# Fitting a two-helix minibinder to TsaE

A binder at this site must cover greasy and aromatic side chains while accommodating the charged groups around them. The target is the tRNA threonylcarbamoyladenosine biosynthesis protein TsaE from Rhodobacterales. Its site combines a loop carrying Tyr65, Thr66 and Leu67, strands bearing Val68 to Asp72 and Trp79, and a helical stretch where Leu95 sits among glutamates.

Target sequence: MTAFRTLTFHSPEETAIFATRLAPQLRAGDCLLLDGPVGAGKTHFARHLVQSLLTVPEDVPSPTYTLVQTYDTAAGPLWHADLYRLTASDEIEELGLIEAFDTAICIIEWPDRLGSLAPRNALCLRFGHDDNLPDTRHIELSWNHSGWADRIGAIADV

Starting binder, 64 residues: MPSEAARELRAAQKRVNPKMAVLYHALDAAGPGERERIEAQIREVYKEYLYYVKRYLRAVRASQ

Computed backbone of the complex, before any changes:
């Protein structure tokens, strides 16, 4: 049974605050799937989430060209991946993403490239623009497993 | 050693990201005769990067 919750953020700062509130709920084995069109806020969200978990501040560049960036965080290893340029599904295995799903926090942009490899326990975030309000973003949260319900309930009243 | 392998991977990412950005921008602008050359350069940079990913994965597996 898939559960859904829709949030609306009226500025990039509100999106960043949400990322910062979600970050402490994460632990190794968790996976966030960031879906949505170019420019919808996926990378902005991911950067702020990762930065909030870093023990020493550092730049969090987009992994578009390397496919994966890895970090040592207060919550353990974290993998930030952007699968937009993925050319073959065996690259997912070569990059070690399958193992990372069990051992790290994973933040995946363009997750439909995973196909059936997508973790069943993932939290999906579907980002969207607002046609009339250029700073507004809509995020639909969805999950198949009830383990996310309490964590989302704790943070979604921002 | 996971921490040493992780540091090496991070260093490789910092070297590789700007090289790949240049190559992919060049690829987007390339004519047909240039695409194969640029793609070969991308594959070589990616192969260097994958060496460090594999080292990191081996270190993580060994520590488990």
């Amino acid at each position: 049974m898939t559960a859904f919750r829709t949030l609306t953020f009226h500025s990039p700062e509100e999106t960043a605050i949400f990322a910062t509130r979600l970050a402490p709920q994460l632990r190794a084995g968790d996976c966030l799937l960031l879906d949505g069109p170019v420019g919808a806020g996926k990378t902005h969200f991911a950067r702020h989430l990762v930065q909030s978990l870093l023990t020493v501040p550092e730049d969090v560049p987009s992994p578009t060209y390397t496919l994966v960036q890895t970090y040592d965080t207060a919550a353990g290893p974290l993998w930030h991946a952007d699968l937009y340029r993925l050319t073959a599904s065996d690259e997912i295995e070569e990059l070690g993403l399958i193992e990372a799903f069990d051992t790290a926090i994973c933040i995946i942009e363009w997750p439909d490239r995973l196909g059936s490899l997508a973790p069943r326990n993932a939290l999906c975030l579907r980002f969207g623009h607002d046609d009339n309000l250029p700073d507004t973003r809509h995020i639909e949260l969805s999950w198949n497993h009830s383990g996310w319900a309490d964590r989302i309930g704790a943070i979604a009243d921002v | 050693m996971p921490s040493e392998a992780a540091r090496e991977l991070r260093a490789a990412q910092k070297r590789v990201n700007p090289k790949m950005a240049v190559l992919y921008h060049a690829l987007d602008a390339a004519g047909p005769g240039e695409r194969e050359r640029i793609e070969a350069q991308i594959r070589e940079v990616y192969k260097e990067y994958l060496y460090y990913v594999k080292r990191y994965l081996r270190a993580v597996r060994a520590s488990q």

All structures and outcomes here are model predictions, and experiments could show something different. Each mutant is compared with the working design, the best so far, which is initially the starting binder. Changes always refer to binder residues.

## Helix 1 and the surface around target Gln69

Problem: What does p.Gln13Arg do in helix 1?

Solution: Predicted binding is reduced. Like the glutamine, the arginine rests against target Gln69, and it adds a salt bridge to target Glu58, while binder Val16 loses contact with target Thr66. An extra charge pair evidently does not guarantee a gain.

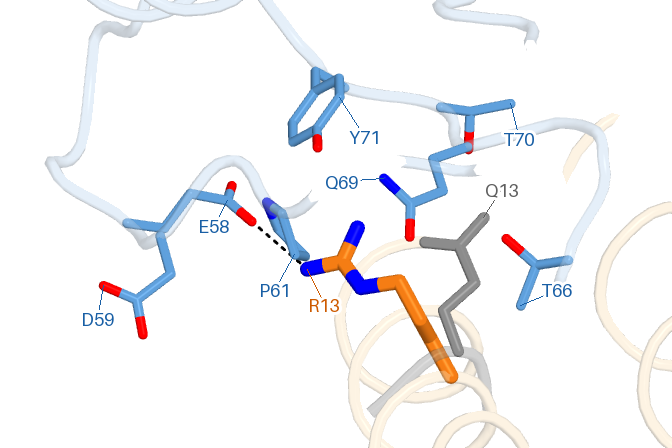
The p.Gln13Arg change near target Glu58 and Gln69, with the old side chain gray, the new one orange and target residues blue. Dashes in these pictures mark polar contacts in a single prediction; the text counts only contacts that most of the models share.

Problem: How does p.Gln13Val + p.Val16His + p.Met20Trp fare?

Solution: The predicted effect is strongly negative. The original side chains lie against target Gln69, Thr66 and Tyr65, respectively, but the mutant has no reliable placement. Two bulkier rings may crowd the loop, although no single change can be blamed.

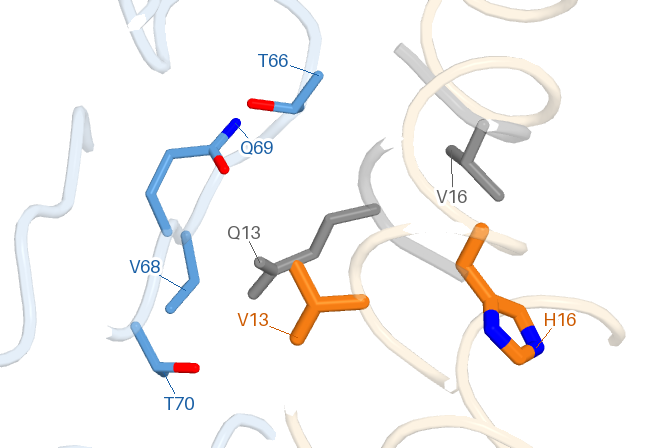
The p.Gln13Val and p.Val16His changes beside target Thr66, Val68 and Gln69.

Problem: What follows from p.Met20Phe + p.Tyr56Met + p.Arg61Ile, spanning both helices?

Solution: The combination is predicted to diminish binding sharply, and its position on the target becomes uncertain. It alters the residues touching target Tyr65 and Trp79 and removes the charge that pairs binder Arg61 with target Glu99.

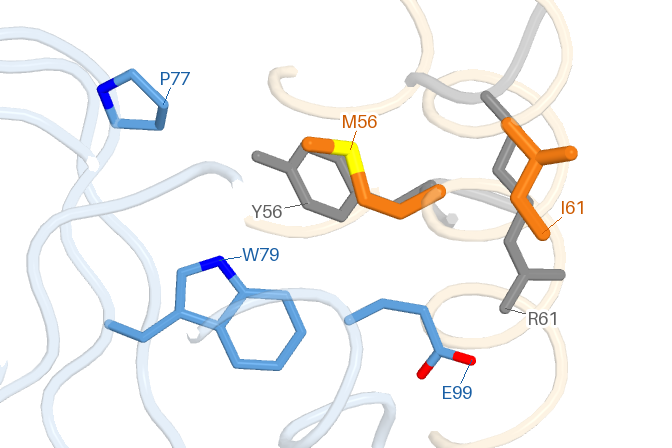
The p.Tyr56Met and p.Arg61Ile changes near target Pro77, Trp79 and Glu99.

Problem: What does p.Gln13Val do by itself?

Solution: It is computed to be unfavorable, with no dependable bound arrangement. Valine is short, branched and nonpolar, so it may be a poor substitute for glutamine against the polar target Gln69.

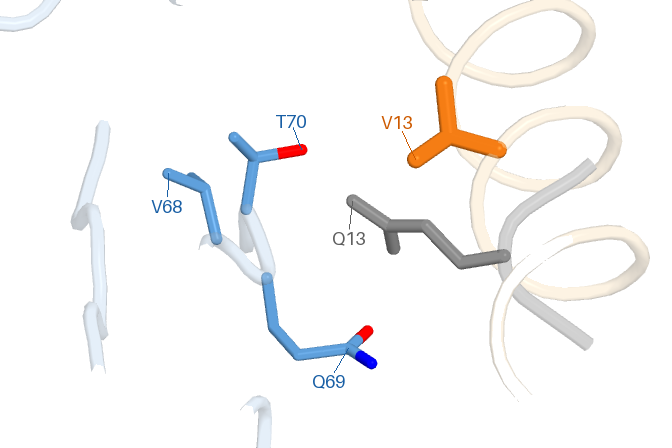
The p.Gln13Val mutant laid onto the earlier pose, beside target Val68, Gln69 and Thr70.

Problem: How does the binder respond to p.Gln13Ile + p.Val16Ile + p.Leu57Phe?

Solution: Predicted binding is reduced, and the binder shifts. Neither isoleucine keeps a stable contact. Phe57 retains target Trp79 and trades Gly96 for Ala100 and Ala104. New contacts, including a salt bridge from binder Lys14 to target Glu58, apparently fail to offset those lost by binder Leu9, Met20 and Tyr49.

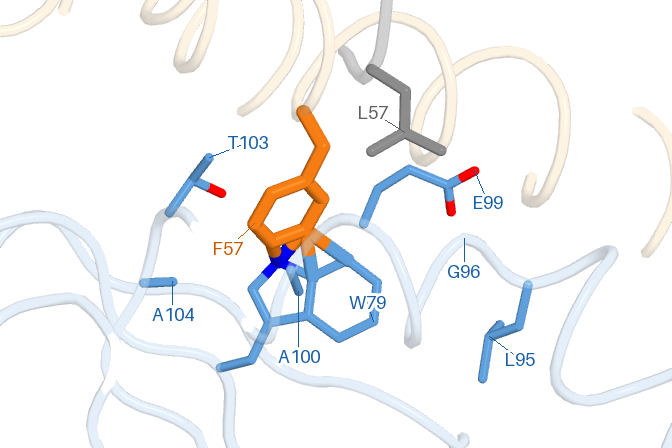
The p.Leu57Phe change among target Trp79, Gly96, Ala100 and Ala104.

## Both helices, from target Tyr65 to Trp79

Problem: What is the effect of p.Arg10Glu + p.Tyr49Lys + p.Leu50Val?

Solution: The predicted effect is negative, and the mutant cannot be placed with confidence. Binder Arg10 normally pairs with target Glu58, which a glutamate would probably repel. The other changes replace the ring against target Thr66 and shorten the side chain against Leu95.

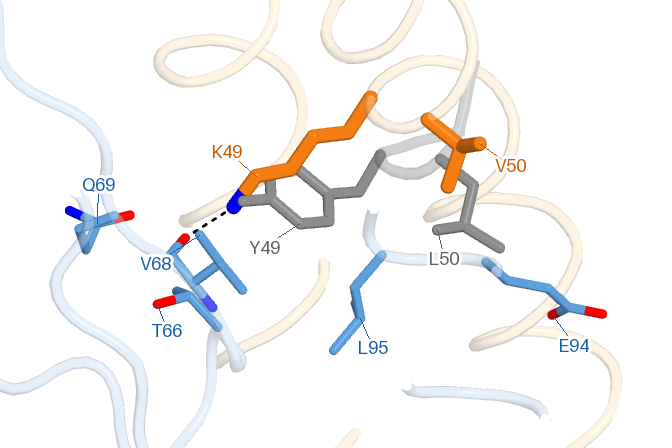
The p.Tyr49Lys and p.Leu50Val changes near target Thr66, Val68 and Leu95.

Problem: Where does p.Gln13Met + p.Asn17Ala + p.Tyr56Met lead?

Solution: This mutant is computed to be unfavorable. Two polar amides facing the region around target Gln69 disappear, including binder Asn17, which only grazes it, as does the ring against target Trp79. With no trustworthy complex, their separate effects are unknown.

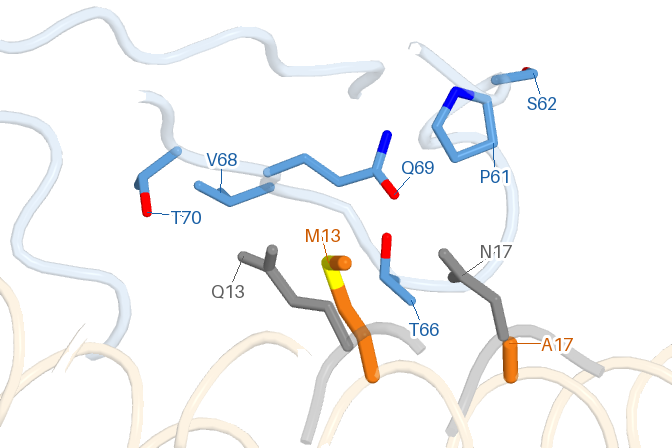
The p.Gln13Met and p.Asn17Ala changes near target Pro61, Thr66 and Gln69.

Problem: What happens with p.Gln13Asp + p.Ala21Ser + p.Leu50Phe?

Solution: Predicted binding is greatly reduced, and no clear pose emerges. The original residues touch target Gln69, Tyr65 and Leu95, respectively. An acid near target Glu58 or extra bulk against Leu95 could contribute, but neither is tested alone.

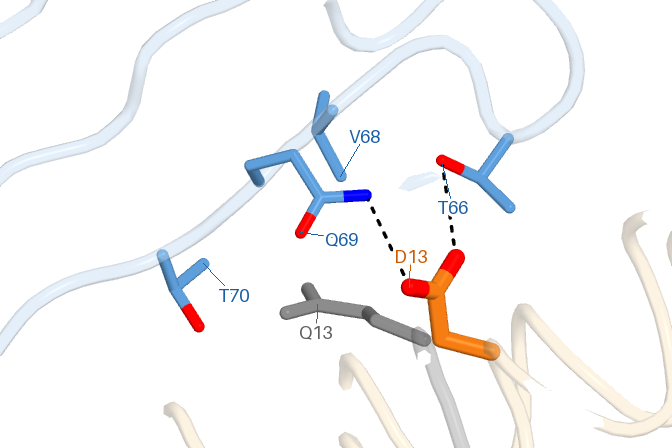
The p.Gln13Asp change beside target Thr66, Gln69 and Thr70.

Problem: How does p.Asn17Gly + p.Met20Leu + p.Tyr49Leu compare?

Solution: Predicted binding is essentially unchanged, so the working design stays. Leu20 still meets target Tyr65, and Gly17 just brushes Thr66. Leu49 keeps Thr66 but lacks the tyrosine's hydrogen bond to the target Val68 backbone, and binder Val16 loses its contact. That hydrogen bond seems dispensable in this combination.

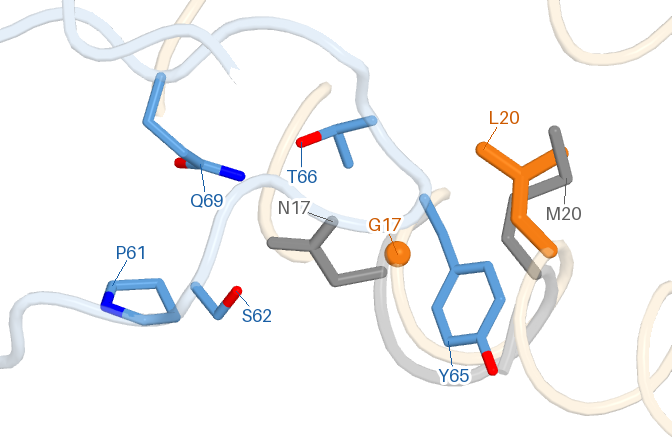
The p.Asn17Gly and p.Met20Leu changes near target Tyr65, Thr66 and Gln69.

Problem: What comes of p.Leu9Lys, early in helix 1?

Solution: The change is predicted to diminish binding and leaves the docking uncertain. Leucine lies against target Thr70, where a charged lysine may be costly to shield from water.

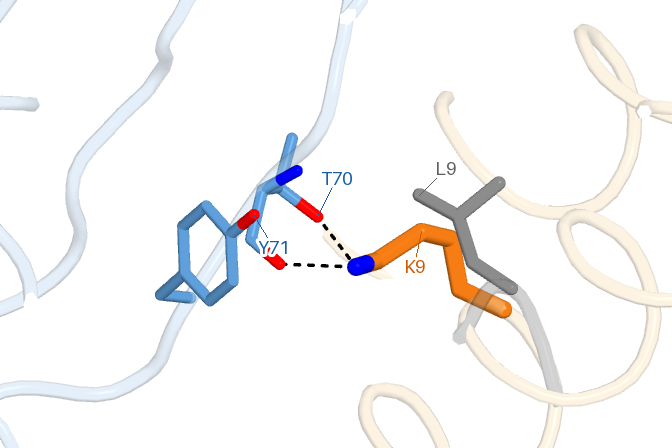
The p.Leu9Lys change beside target Thr70 and Tyr71.

Problem: What does p.Tyr24Phe + p.Tyr46Phe + p.Tyr56Met do?

Solution: Its predicted effect is negative, with no reliable pose. Binder Tyr24 normally contacts target Tyr65 and Arg85, Tyr46 contacts Leu67, and Tyr56 contacts Trp79. Three hydroxyls and one ring vanish together, so the cause is unresolved.

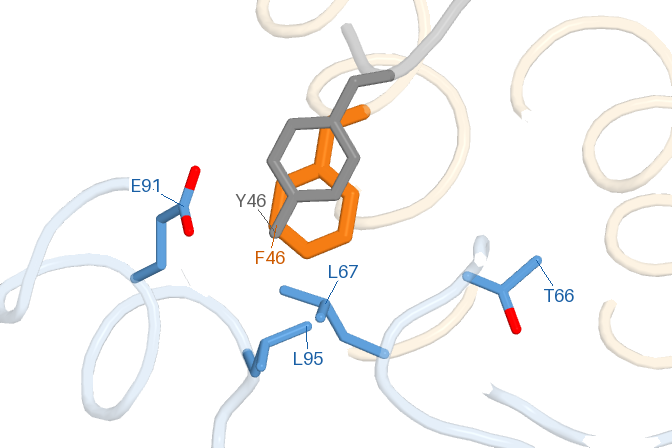
The p.Tyr46Phe change near target Leu67, Glu91 and Leu95.

Problem: How does p.Arg10Gln + p.Asn17Thr + p.Tyr56Trp perform?

Solution: Predicted binding is reduced, and the bound geometry is unclear. Glutamine cannot reproduce binder Arg10's salt bridge to target Glu58, which may matter. The mutant also alters a marginal contact at position 17 and enlarges the ring facing target Trp79.

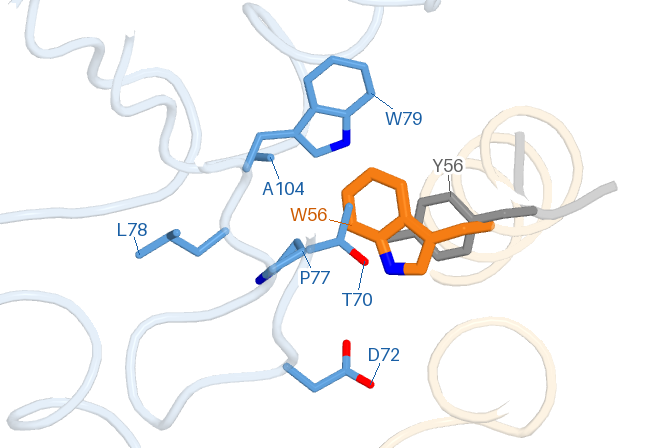
The p.Tyr56Trp change near target Asp72, Pro77 and Trp79.

## Helix 2 and the surface around target Leu95

Problem: What is the result of p.Tyr49Arg?

Solution: It is computed to be highly unfavorable, leaving no credible placement. The tyrosine touches target Thr66 and hydrogen-bonds to the Val68 backbone. Since the Lys49 mutant also suffers while the Leu49 mutant holds level, this position probably prefers a hydrophobic group to a positive charge.

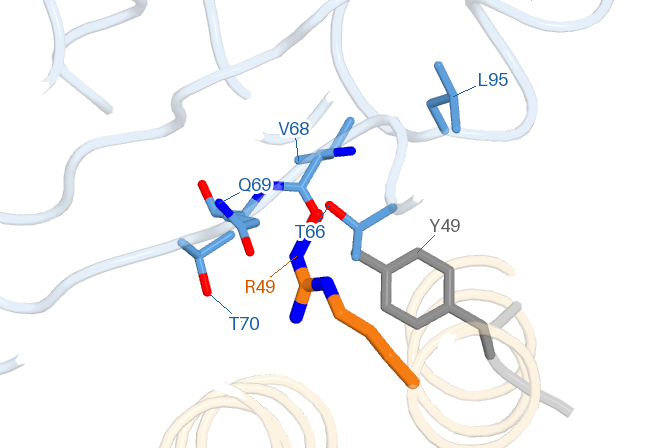
The p.Tyr49Arg change near target Thr66, Val68 and Leu95.

Problem: What about p.Tyr46Arg, one helical turn away?

Solution: This change is predicted to boost binding and enters the working design. Arginine preserves the contact with target Leu67 and adds a hydrogen bond to the Tyr65 backbone, although binder Val16 loses Thr66. Its long stem can cover leucine while its tip finds polar partners, and nearby target Glu91 may make the charge welcome.

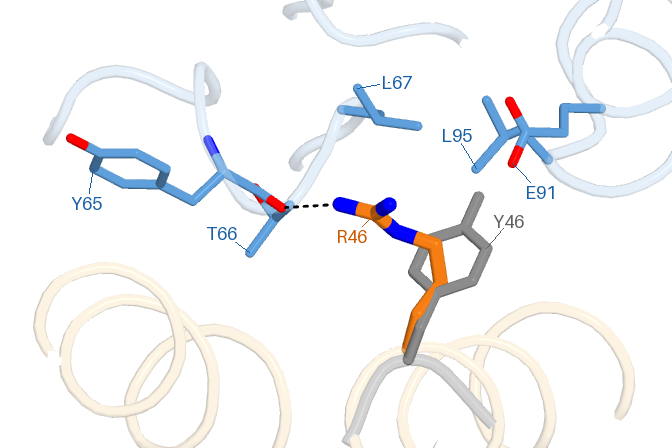
The p.Tyr46Arg change near target Tyr65, Leu67 and Glu91.

Problem: How does p.His25Arg + p.Tyr49Trp + p.Val53Ala turn out?

Solution: Predicted binding is improved, and all three changes are carried forward. The binder shifts, with Trp49 leaving the tyrosine's contacts to cover target Val68, Thr70, Trp79 and Leu95 and hydrogen-bond to the Leu95 backbone. Ala53 touches Trp79, as the valine does just before this change, and may leave room for the larger ring. Arg25 rests on target Tyr65, which histidine only skims.

Binder Met20 and Tyr24 gain target Leu67, and Asp28 hydrogen-bonds to Tyr65, while Met20, Ala21 and Arg46 lose their links to Tyr65. The credit belongs to the three changes jointly.

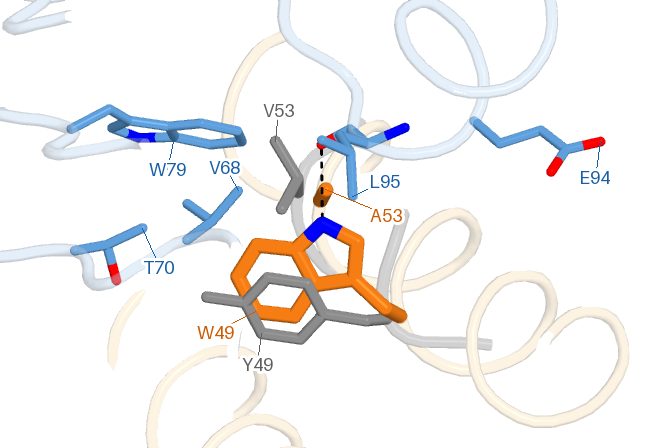
The p.Tyr49Trp and p.Val53Ala changes near target Val68, Trp79 and Leu95, with the old binder laid onto the new pose.

## Positions around the central contact

Problem: What does p.Met20Leu do alone in this working design?

Solution: The predicted effect is negative. Position 20 moves from target Leu67 to Thr66, and binder Gln64 loses a hydrogen bond to the target Thr103 backbone. Leucine appears earlier in a neutral combination, so its fit may depend on the pose and neighboring residues.

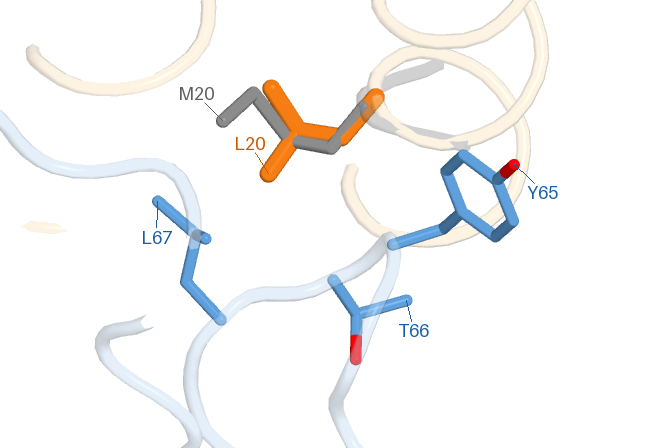
The p.Met20Leu change beside target Tyr65, Thr66 and Leu67.

Problem: What difference does p.Lys54Arg make in helix 2?

Solution: Predicted binding is about the same, and the change is not kept. Arginine forms a salt bridge with target Glu99, which lysine scarcely reaches. Competition from water may leave such a pair little net value.

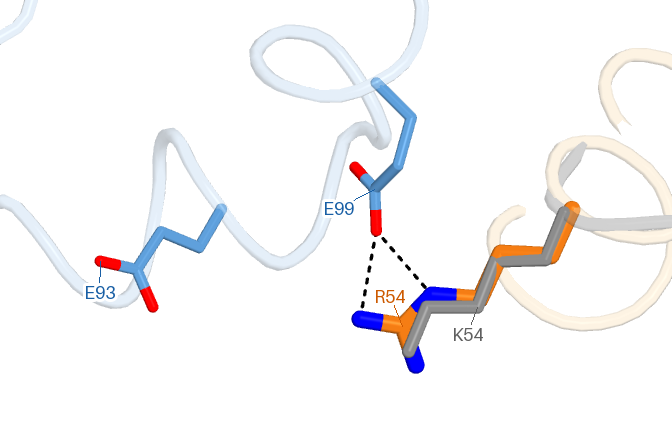
The p.Lys54Arg change near target Glu93 and Glu99.

Problem: What follows from p.Pro18Ala in helix 1?

Solution: It is computed to be favorable and joins the working design. Neither residue has a steady contact with the target. Binder Pro2 and Arg10 gain target Asp72, and Arg10 also gains Tyr71, while binder Gln13 and Asn17 lose hydrogen bonds to target Thr70 and Gln69. These exchanges do not clearly explain the gain. Alanine restores a backbone hydrogen-bond donor and may make the helix more regular.

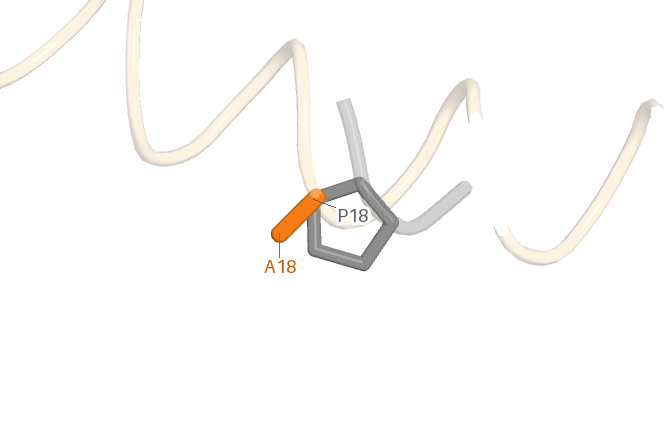
The p.Pro18Ala change, with no target residue close enough to be drawn.

## What this target wants from a binder

The best design carries p.Pro18Ala + p.His25Arg + p.Tyr46Arg + p.Tyr49Trp + p.Val53Ala. Its predicted binding is greatly improved over the start, and its interface is modelled with confidence.

Final binder: MPSEAARELRAAQKRVNAKMAVLYRALDAAGPGERERIEAQIREVRKEWLYYAKRYLRAVRASQ

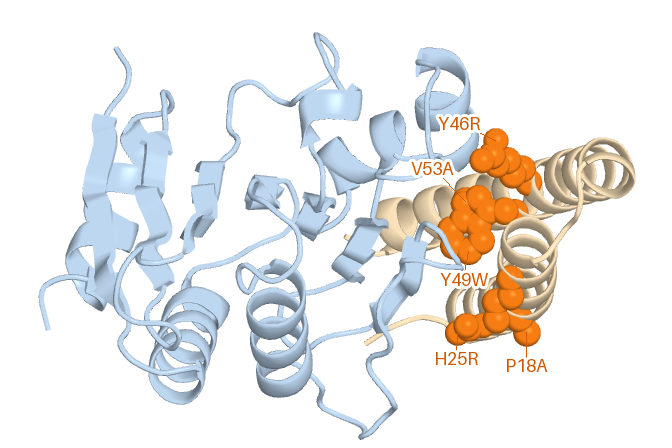
The final complex, with the target pale blue, the binder pale orange and side chains that differ from the start shown as orange spheres.

The predictions favor a hydrophobic center on helix 2. Binder Trp49 spans target Val68, Thr70, Trp79 and Leu95, while the small Ala53 and the aliphatic Leu57 also cover Trp79. Along helix 1, binder Ala21, Tyr24 and Arg25 gather around target Tyr65, with a flexible Met20 against Thr66 and a helix-friendly alanine at position 18.

Around this center, the favored design matches charges. Binder Arg10 pairs with target Glu58 and Asp72, Lys14 with Glu58, Arg46 with Glu91, and Asp28 with Arg85. Binder Tyr56 hydrogen-bonds to target Asp72, and Arg61 to Thr103. Most of these contacts are not tested individually.

The predictions argue against positive charge at binder positions 9 and 49, and against leucine at 20 in the Trp49 design. Every mutant replacing Gln13, Arg10 or Tyr56 also fares worse, though the latter two change only in combinations. An added salt bridge is not enough by itself, so the predictions favor charges that accompany good hydrophobic packing on well-formed helices.